The target is the nucleotidyltransferase substrate binding protein like protein.

Target sequence: MRDDSLRFQDIQSAIENIEKYSKCTRQEFMQNELLQVWVVHHLQMIGKAARGISSESRERLSSIPWPKIIGLRNILVHHYFSIDPEEIWRVLEMDIPKLKADLEKITASTNGKDK

Starting nanobody, numbered sequentially along its chain: EVQLVESGGGLVQPGGSLRLSCAASGRTDWFAAMAWYRQAPGKGRELVAGIMIVARPEYADSVKGRFTISRDNAKNTLYLQMNSLRPEDTAVYYCAALAEDGEGITLDDPEQYNYWGQGTLVTVSS

Predicted starting complex, target first:
Amino acid sequence: MRDDSLRFQDIQSAIENIEKYSKCTRQEFMQNELLQVWVVHHLQMIGKAARGISSESRERLSSIPWPKIIGLRNILVHHYFSIDPEEIWRVLEMDIPKLKADLEKITASTNGKDK
Amino acid sequence: EVQLVESGGGLVQPGGSLRLSCAASGRTDWFAAMAWYRQAPGKGRELVAGIMIVARPEYADSVKGRFTISRDNAKNTLYLQMNSLRPEDTAVYYCAALAEDGEGITLDDPEQYNYWGQGTLVTVSS
Repeated sequence: MRDDSLRFQDIQSAIENIEKYSKCTRQEFMQNELLQVWVVHHLQMIGKAARGISSESRERLSSIPWPKIIGLRNILVHHYFSIDPEEIWRVLEMDIPKLKADLEKITASTNGKDK
Repeated sequence: EVQLVESGGGLVQPGGSLRLSCAASGRTDWFAAMAWYRQAPGKGRELVAGIMIVARPEYADSVKGRFTISRDNAKNTLYLQMNSLRPEDTAVYYCAALAEDGEGITLDDPEQYNYWGQGTLVTVSS
């Protein structure tokens, strides 16, 4: 059964959830353990959804760093108490906006003038 | 096609410092983990320091407070700053990298790593 579109929606929802409470400074993030847990939870959801996307779709969408996204979840699940919040902040600041933009390109291409 | 190339080894007196570098080539993405191992004459390889993506570095007890592992993602380079060197730090130092992490990572399990460098010799002697 092919359900890649549901997995893409799951990723988009997780990004929206992260953004809901992450409009803050780095210092505010570093001081807010509940926000850190919230963000880590949704990063795990992104990785779980990415793992469910077919290899065909992942290869077609090679601008998205699928091994990094999936690998991040594995580390968050298995090594939770070793996680460095400063590195999570970098993921929020650098990687999440890029992933969001890449997903928006896919949606625009699919809905556009495709044959 | 991934290659790891270490540099920075040499002869140094006790109490001295060295900085090892490991340049990764042939890949533009990331590794799930990277580590420095060392092998003294007549001994097996042992973990010196390791780093996983988004996690704090881990160190062997014998080097804590003296060695610092770091990673420069822009240069795709792993470093080991070694301070307060002792004769027992004499070894060939190896860079190791894990590209895939399907399971949990055990940094001190040398069988987990996909790639190894050729090694760089560090000699600490008067």

All structures and binding effects here come from computation, not measurement.

Step 1 makes two swaps in the binder's CDR3 loop, E103N/I105W. Glu103 only grazes the target's His78, while Ile105 rests against target Ile75 and makes a backbone hydrogen bond to His79. The prediction makes this pair a loser for binding. No reliable pose emerges. Tryptophan may be too bulky to replace Ile105, but the two swaps cannot be judged separately.

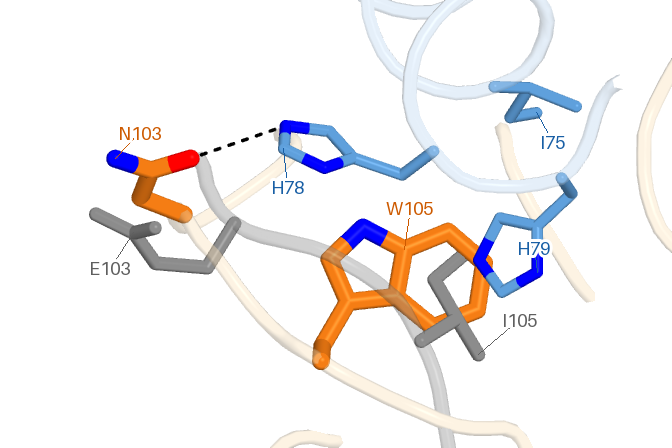
E103N/I105W, with old side chains in gray, new ones in orange, and target Ile75, His78 and His79 in blue. The close-ups each come from a single predicted structure, whose polar contacts are dashed; only those that persist from model to model count as bonds in the text.

Step 2 tries V54R/G104N. In CDR2, Val54 nestles against the target's Leu72, Glu87 and Ile88 and hydrogen bonds to Asp84, backbone to backbone. Binder Gly104 brushes target His78 and His79. The variant is expected to be a far worse binder, and it cannot be placed with confidence. A long, charged arginine probably suits valine's partly nonpolar site poorly, though Asn104 may contribute.

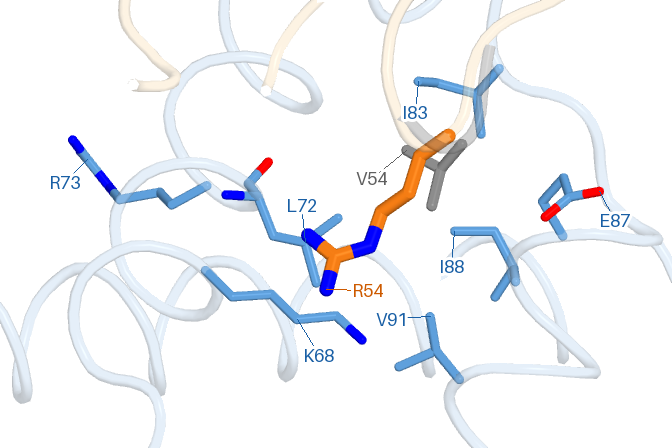
V54R laid onto the earlier design's pose, among target Leu72, Glu87, Ile88 and their neighbors.

Step 3 is R56H. Binder Arg56 lies against target Asp84 and hydrogen bonds to the backbones of Ser82 and Ile83. The swap yields a binder predicted to grip about as firmly as the start, which remains the best design so far. His56 loses the bond to Ile83 but keeps the Asp84 contact and the backbone pairing with Ser82, suggesting that arginine's side chain is replaceable.

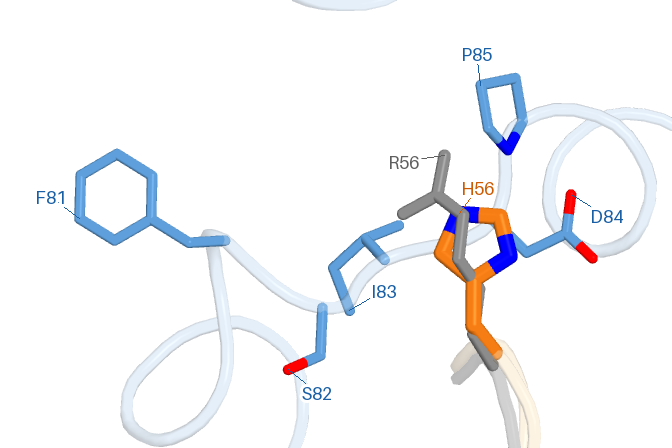
R56H beside the target stretch from Phe81 to Pro85.

Step 4 combines V54T/D109N. Binder Val54 sits against target Leu72, Glu87 and Ile88, whereas binder Asp109 has no lasting contact. The expectation is that this pair greatly weakens binding. No dependable pose is found. Threonine is close to valine in size, so burying its hydroxyl is a plausible cost, although an indirect effect of D109N cannot be excluded.

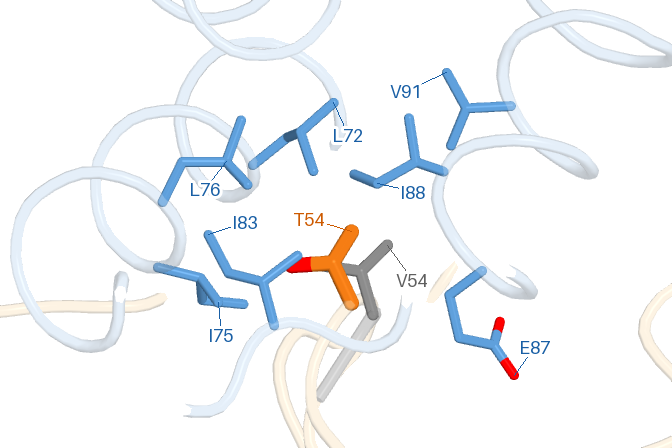
V54T among target residues including Leu72, Ile75, Glu87 and Ile88.

Step 5 makes the CDR1 swap W30Y, where tryptophan leans on the target's Pro67 and Lys68. For W30Y, modelled binding is roughly steady, and the swap is not kept. Tyr30 touches the same two residues, so either aromatic ring seems able to cover this patch.

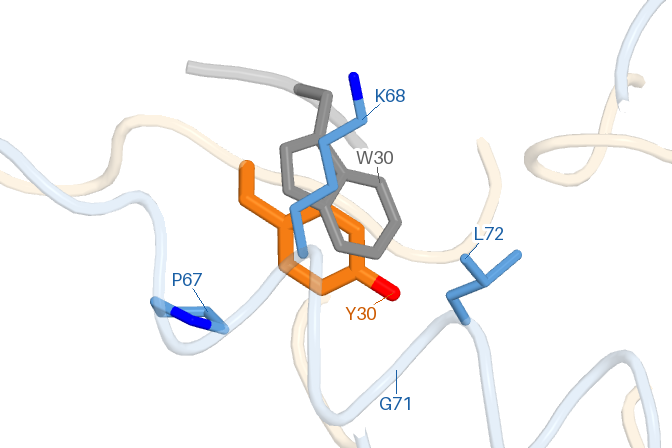
W30Y beside target Pro67, Lys68, Gly71 and Leu72.

Step 6, W30G, removes the ring that covers target Pro67 and Lys68. Predicted affinity after this swap is reduced. The pose becomes uncertain. Unlike tryptophan or tyrosine, glycine offers no side chain to lay against the proline, and it may also loosen the loop.

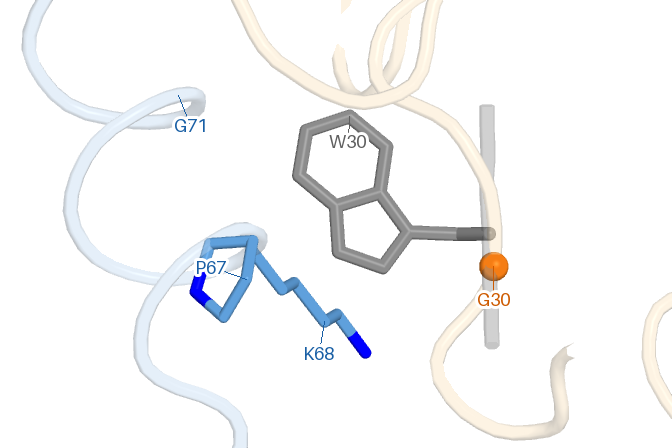
W30G beside target Pro67, Lys68 and Gly71.

Step 7 tries A32I in CDR1, where alanine scarcely reaches the target's Ile75. The prediction makes A32I a winner for binding, and this becomes the best design so far. Ile32 meets target Pro67, Lys68 and Gly71, probably filling space over the helix where glycine has no side chain. Elsewhere, binder Trp30, Met52 and Asp101 gain contacts with target Pro65, Ile75 and Ile70, respectively, while binder Ile105 loses its packing against Ile75.

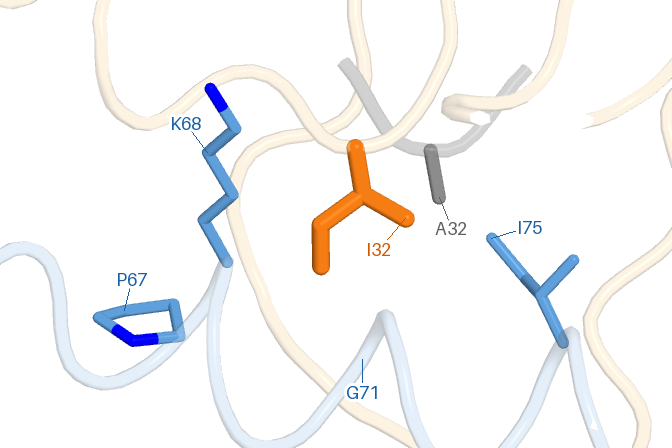
A32I with target Pro67, Lys68, Gly71 and Ile75.

Step 8 adds V54F/A55S to that design. Binder Val54 still contacts target Leu72, Glu87 and Ile88, and its neighbor Ala55 skims target Ser82, Ile83 and Asp84. The result is expected to be a far worse binder, with no trustworthy pose. Charged, polar and bulky replacements for Val54 have now all fared badly. This suggests a snug nonpolar site, although each came with a second swap.

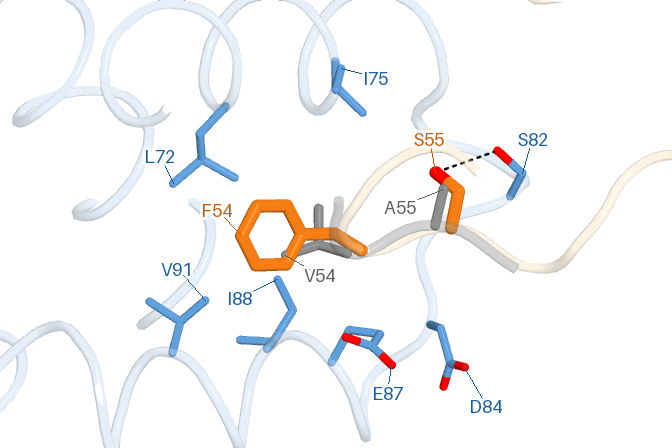
V54F/A55S among target residues including Leu72, Ser82, Asp84, Glu87 and Ile88.

Step 9 makes W30Y with Ile32 present. In this setting, binder Trp30 lies against target Ile64, Pro65 and Pro67. The swap yields a binder predicted to grip more firmly than the best design so far, and it is carried forward. Tyr30 gives up Ile64, keeps both prolines and hydrogen bonds to the backbone of target Ser62. The same swap is neutral in step 5, so Ile32 probably positions the loop where tyrosine's hydroxyl can find a partner.

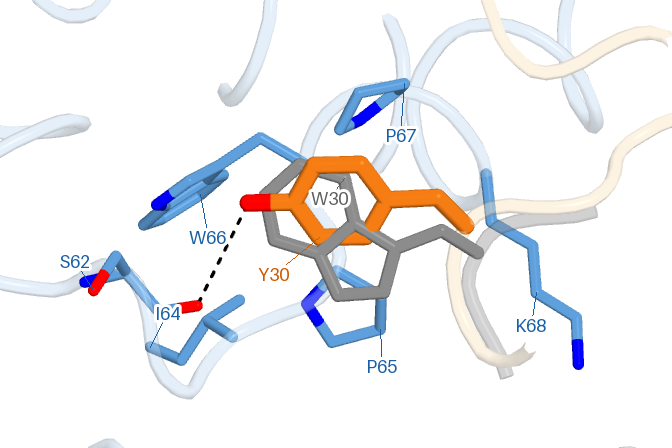
W30Y with target Ser62 and the stretch from Ile64 to Lys68.

Step 10 is E103Y, at a binder glutamate that now only brushes target Asn74. The expectation is that binding stays about the same, and Glu103 is retained. Tyrosine makes equally faint contact with Asn74, so its ring apparently finds little to cover.

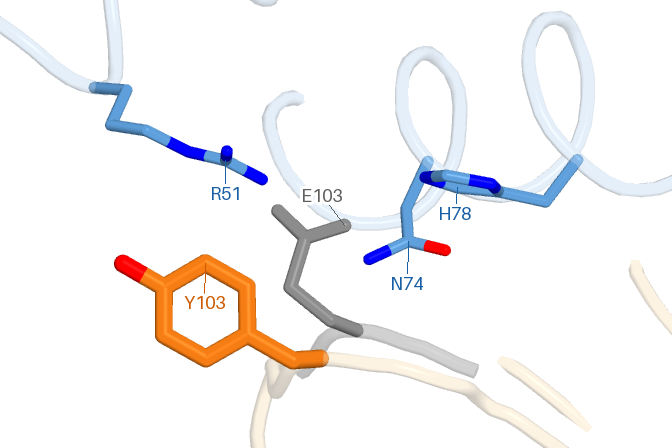
E103Y near target Arg51, Asn74 and His78.

Step 11, D29E, lengthens a CDR1 side chain that rests on target Pro65. For D29E, computed binding is lower. Glu29 only grazes target Pro65 and Lys68, and binder Ile32 loses its contact with Pro67. Since the charge is unchanged, the extra length probably disturbs how the loop sits.

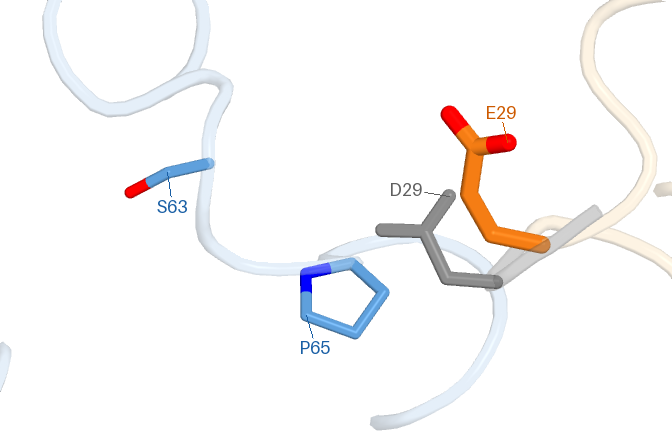
D29E beside target Ser63 and Pro65.

Step 12 replaces two CDR3 glycines with G102D/G104Y. Gly102 makes a backbone hydrogen bond to target Asn74, and Gly104 has no persistent partner. Predicted affinity after these swaps is improved, and both are kept. Asp102 preserves the bond, while Tyr104 settles against target His78. Between them, binder Glu103 gains a salt bridge with target Arg73, along with packing and a backbone hydrogen bond to His78. The new ring and a less flexible loop may both help, but neither swap can take sole credit.

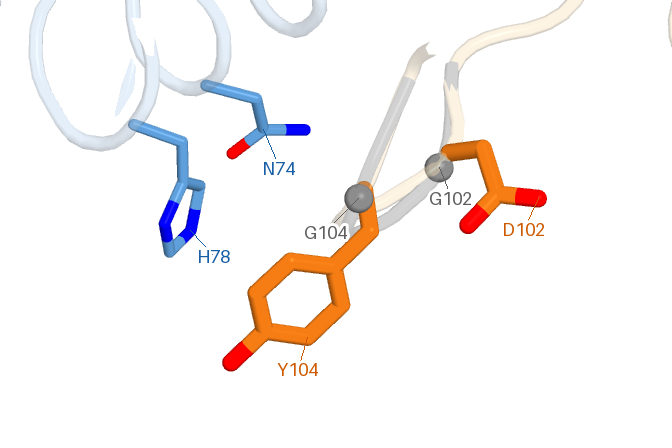
G102D/G104Y with target Asn74 and His78.

Step 13 tries F31D/M52N. Binder Phe31 lightly touches target Lys68, while binder Met52 lies across target Ile75 and His79. The prediction makes this pair a loser by a wide margin. No reliable pose is available to explain it. Asparagine may fail to replace methionine's nonpolar packing, or losing Phe31 may unsettle CDR1.

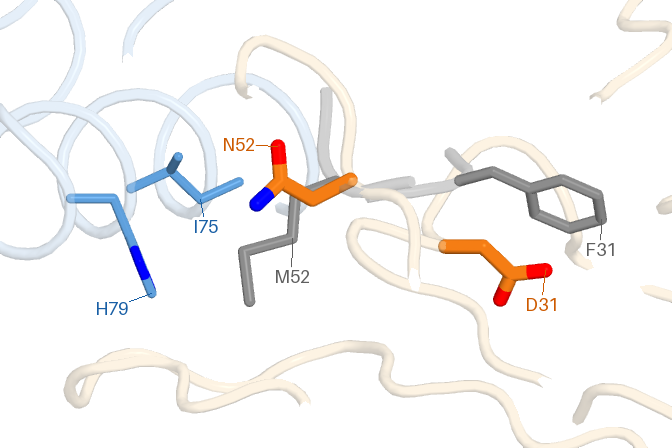
F31D/M52N, shown with target Ile75 and His79.

Step 14 is I53W, at a CDR2 isoleucine that fits against Lys68, Leu72 and Ile75 on a target helix. The variant is expected to be a far worse binder. Trp53 keeps Lys68 and Leu72 but trades Ile75 for target Val91, and binder Glu103 loses its packing against His78. The large ring plausibly shifts the binder, though these modest contact changes do not fully explain so large a drop.

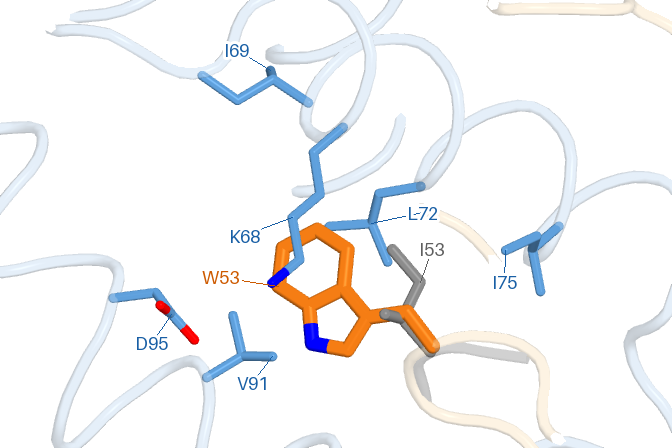
I53W among target residues including Lys68, Leu72, Ile75 and Val91.

Step 15 combines Y30W/A55L. Binder Tyr30 bonds to the backbone of target Ser62 and covers Pro65 and Pro67, while binder Ala55 touches target Ser82. For this pair, modelled binding is lower. Leu55 spreads over target Ile75, His79, Ser82 and Ile83, Trp30 adds target Ile64, and binder Asp29 and Ile32 pick up Lys68. However, binder positions 27 and 30 both lose their bonds to Ser62, and Ile32 leaves Pro67 and Gly71. Step 9 suggests that losing tyrosine is part of the cost, while leucine's own effect is unknown.

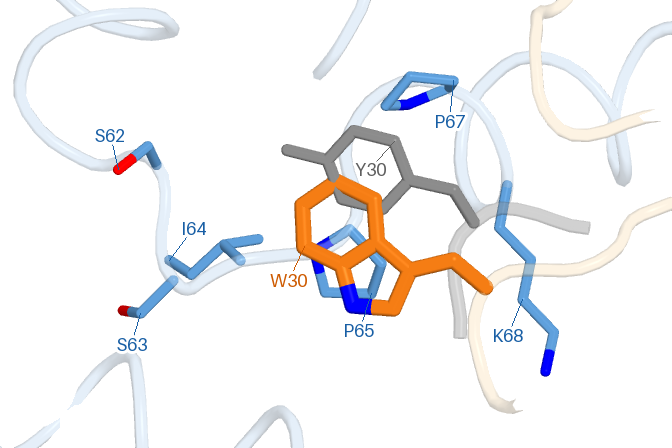
Y30W with target residues including Ser62, Ile64, Pro65 and Pro67.

The best design overall is the one from step 12, carrying W30Y/A32I/G102D/G104Y. It is predicted to bind far better than the start, with a confidently modelled interface.

Final sequence: EVQLVESGGGLVQPGGSLRLSCAASGRTDYFIAMAWYRQAPGKGRELVAGIMIVARPEYADSVKGRFTISRDNAKNTLYLQMNSLRPEDTAVYYCAALAEDDEYITLDDPEQYNYWGQGTLVTVSS

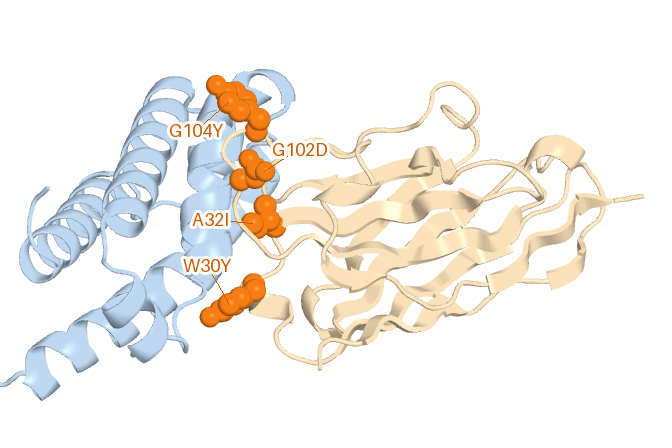
The whole final complex, with the target in pale blue, the binder in pale orange and side chains that differ from the start as orange spheres.

Against this target, the predictions favor compact nonpolar residues in CDR2. The binder's Met52, Ile53 and Val54 together cover target Leu72, Ile75 and Ile88, while the backbones of positions 54 and 56 pair with target Asp84 and Ser82. Position 56 accepts arginine or histidine. In CDR1, they favor a short aspartate at 29, isoleucine at 32 over target Gly71 and, with that isoleucine present, tyrosine at 30 to cover the prolines and reach Ser62.

In CDR3, they favor Asp102 and Tyr104 together, engaging target Asn74 and His78. In the final model, binder Glu103 forms salt bridges with target Arg51 and Arg73, and binder Ile105 again lies against target Ile75. The single swaps to avoid are glutamate at 29, glycine at 30 and especially tryptophan at 53. Paired swaps also argue, less directly, against tryptophan at 105, polar residues at 31 and 52, and anything charged, polar or bulky at 54.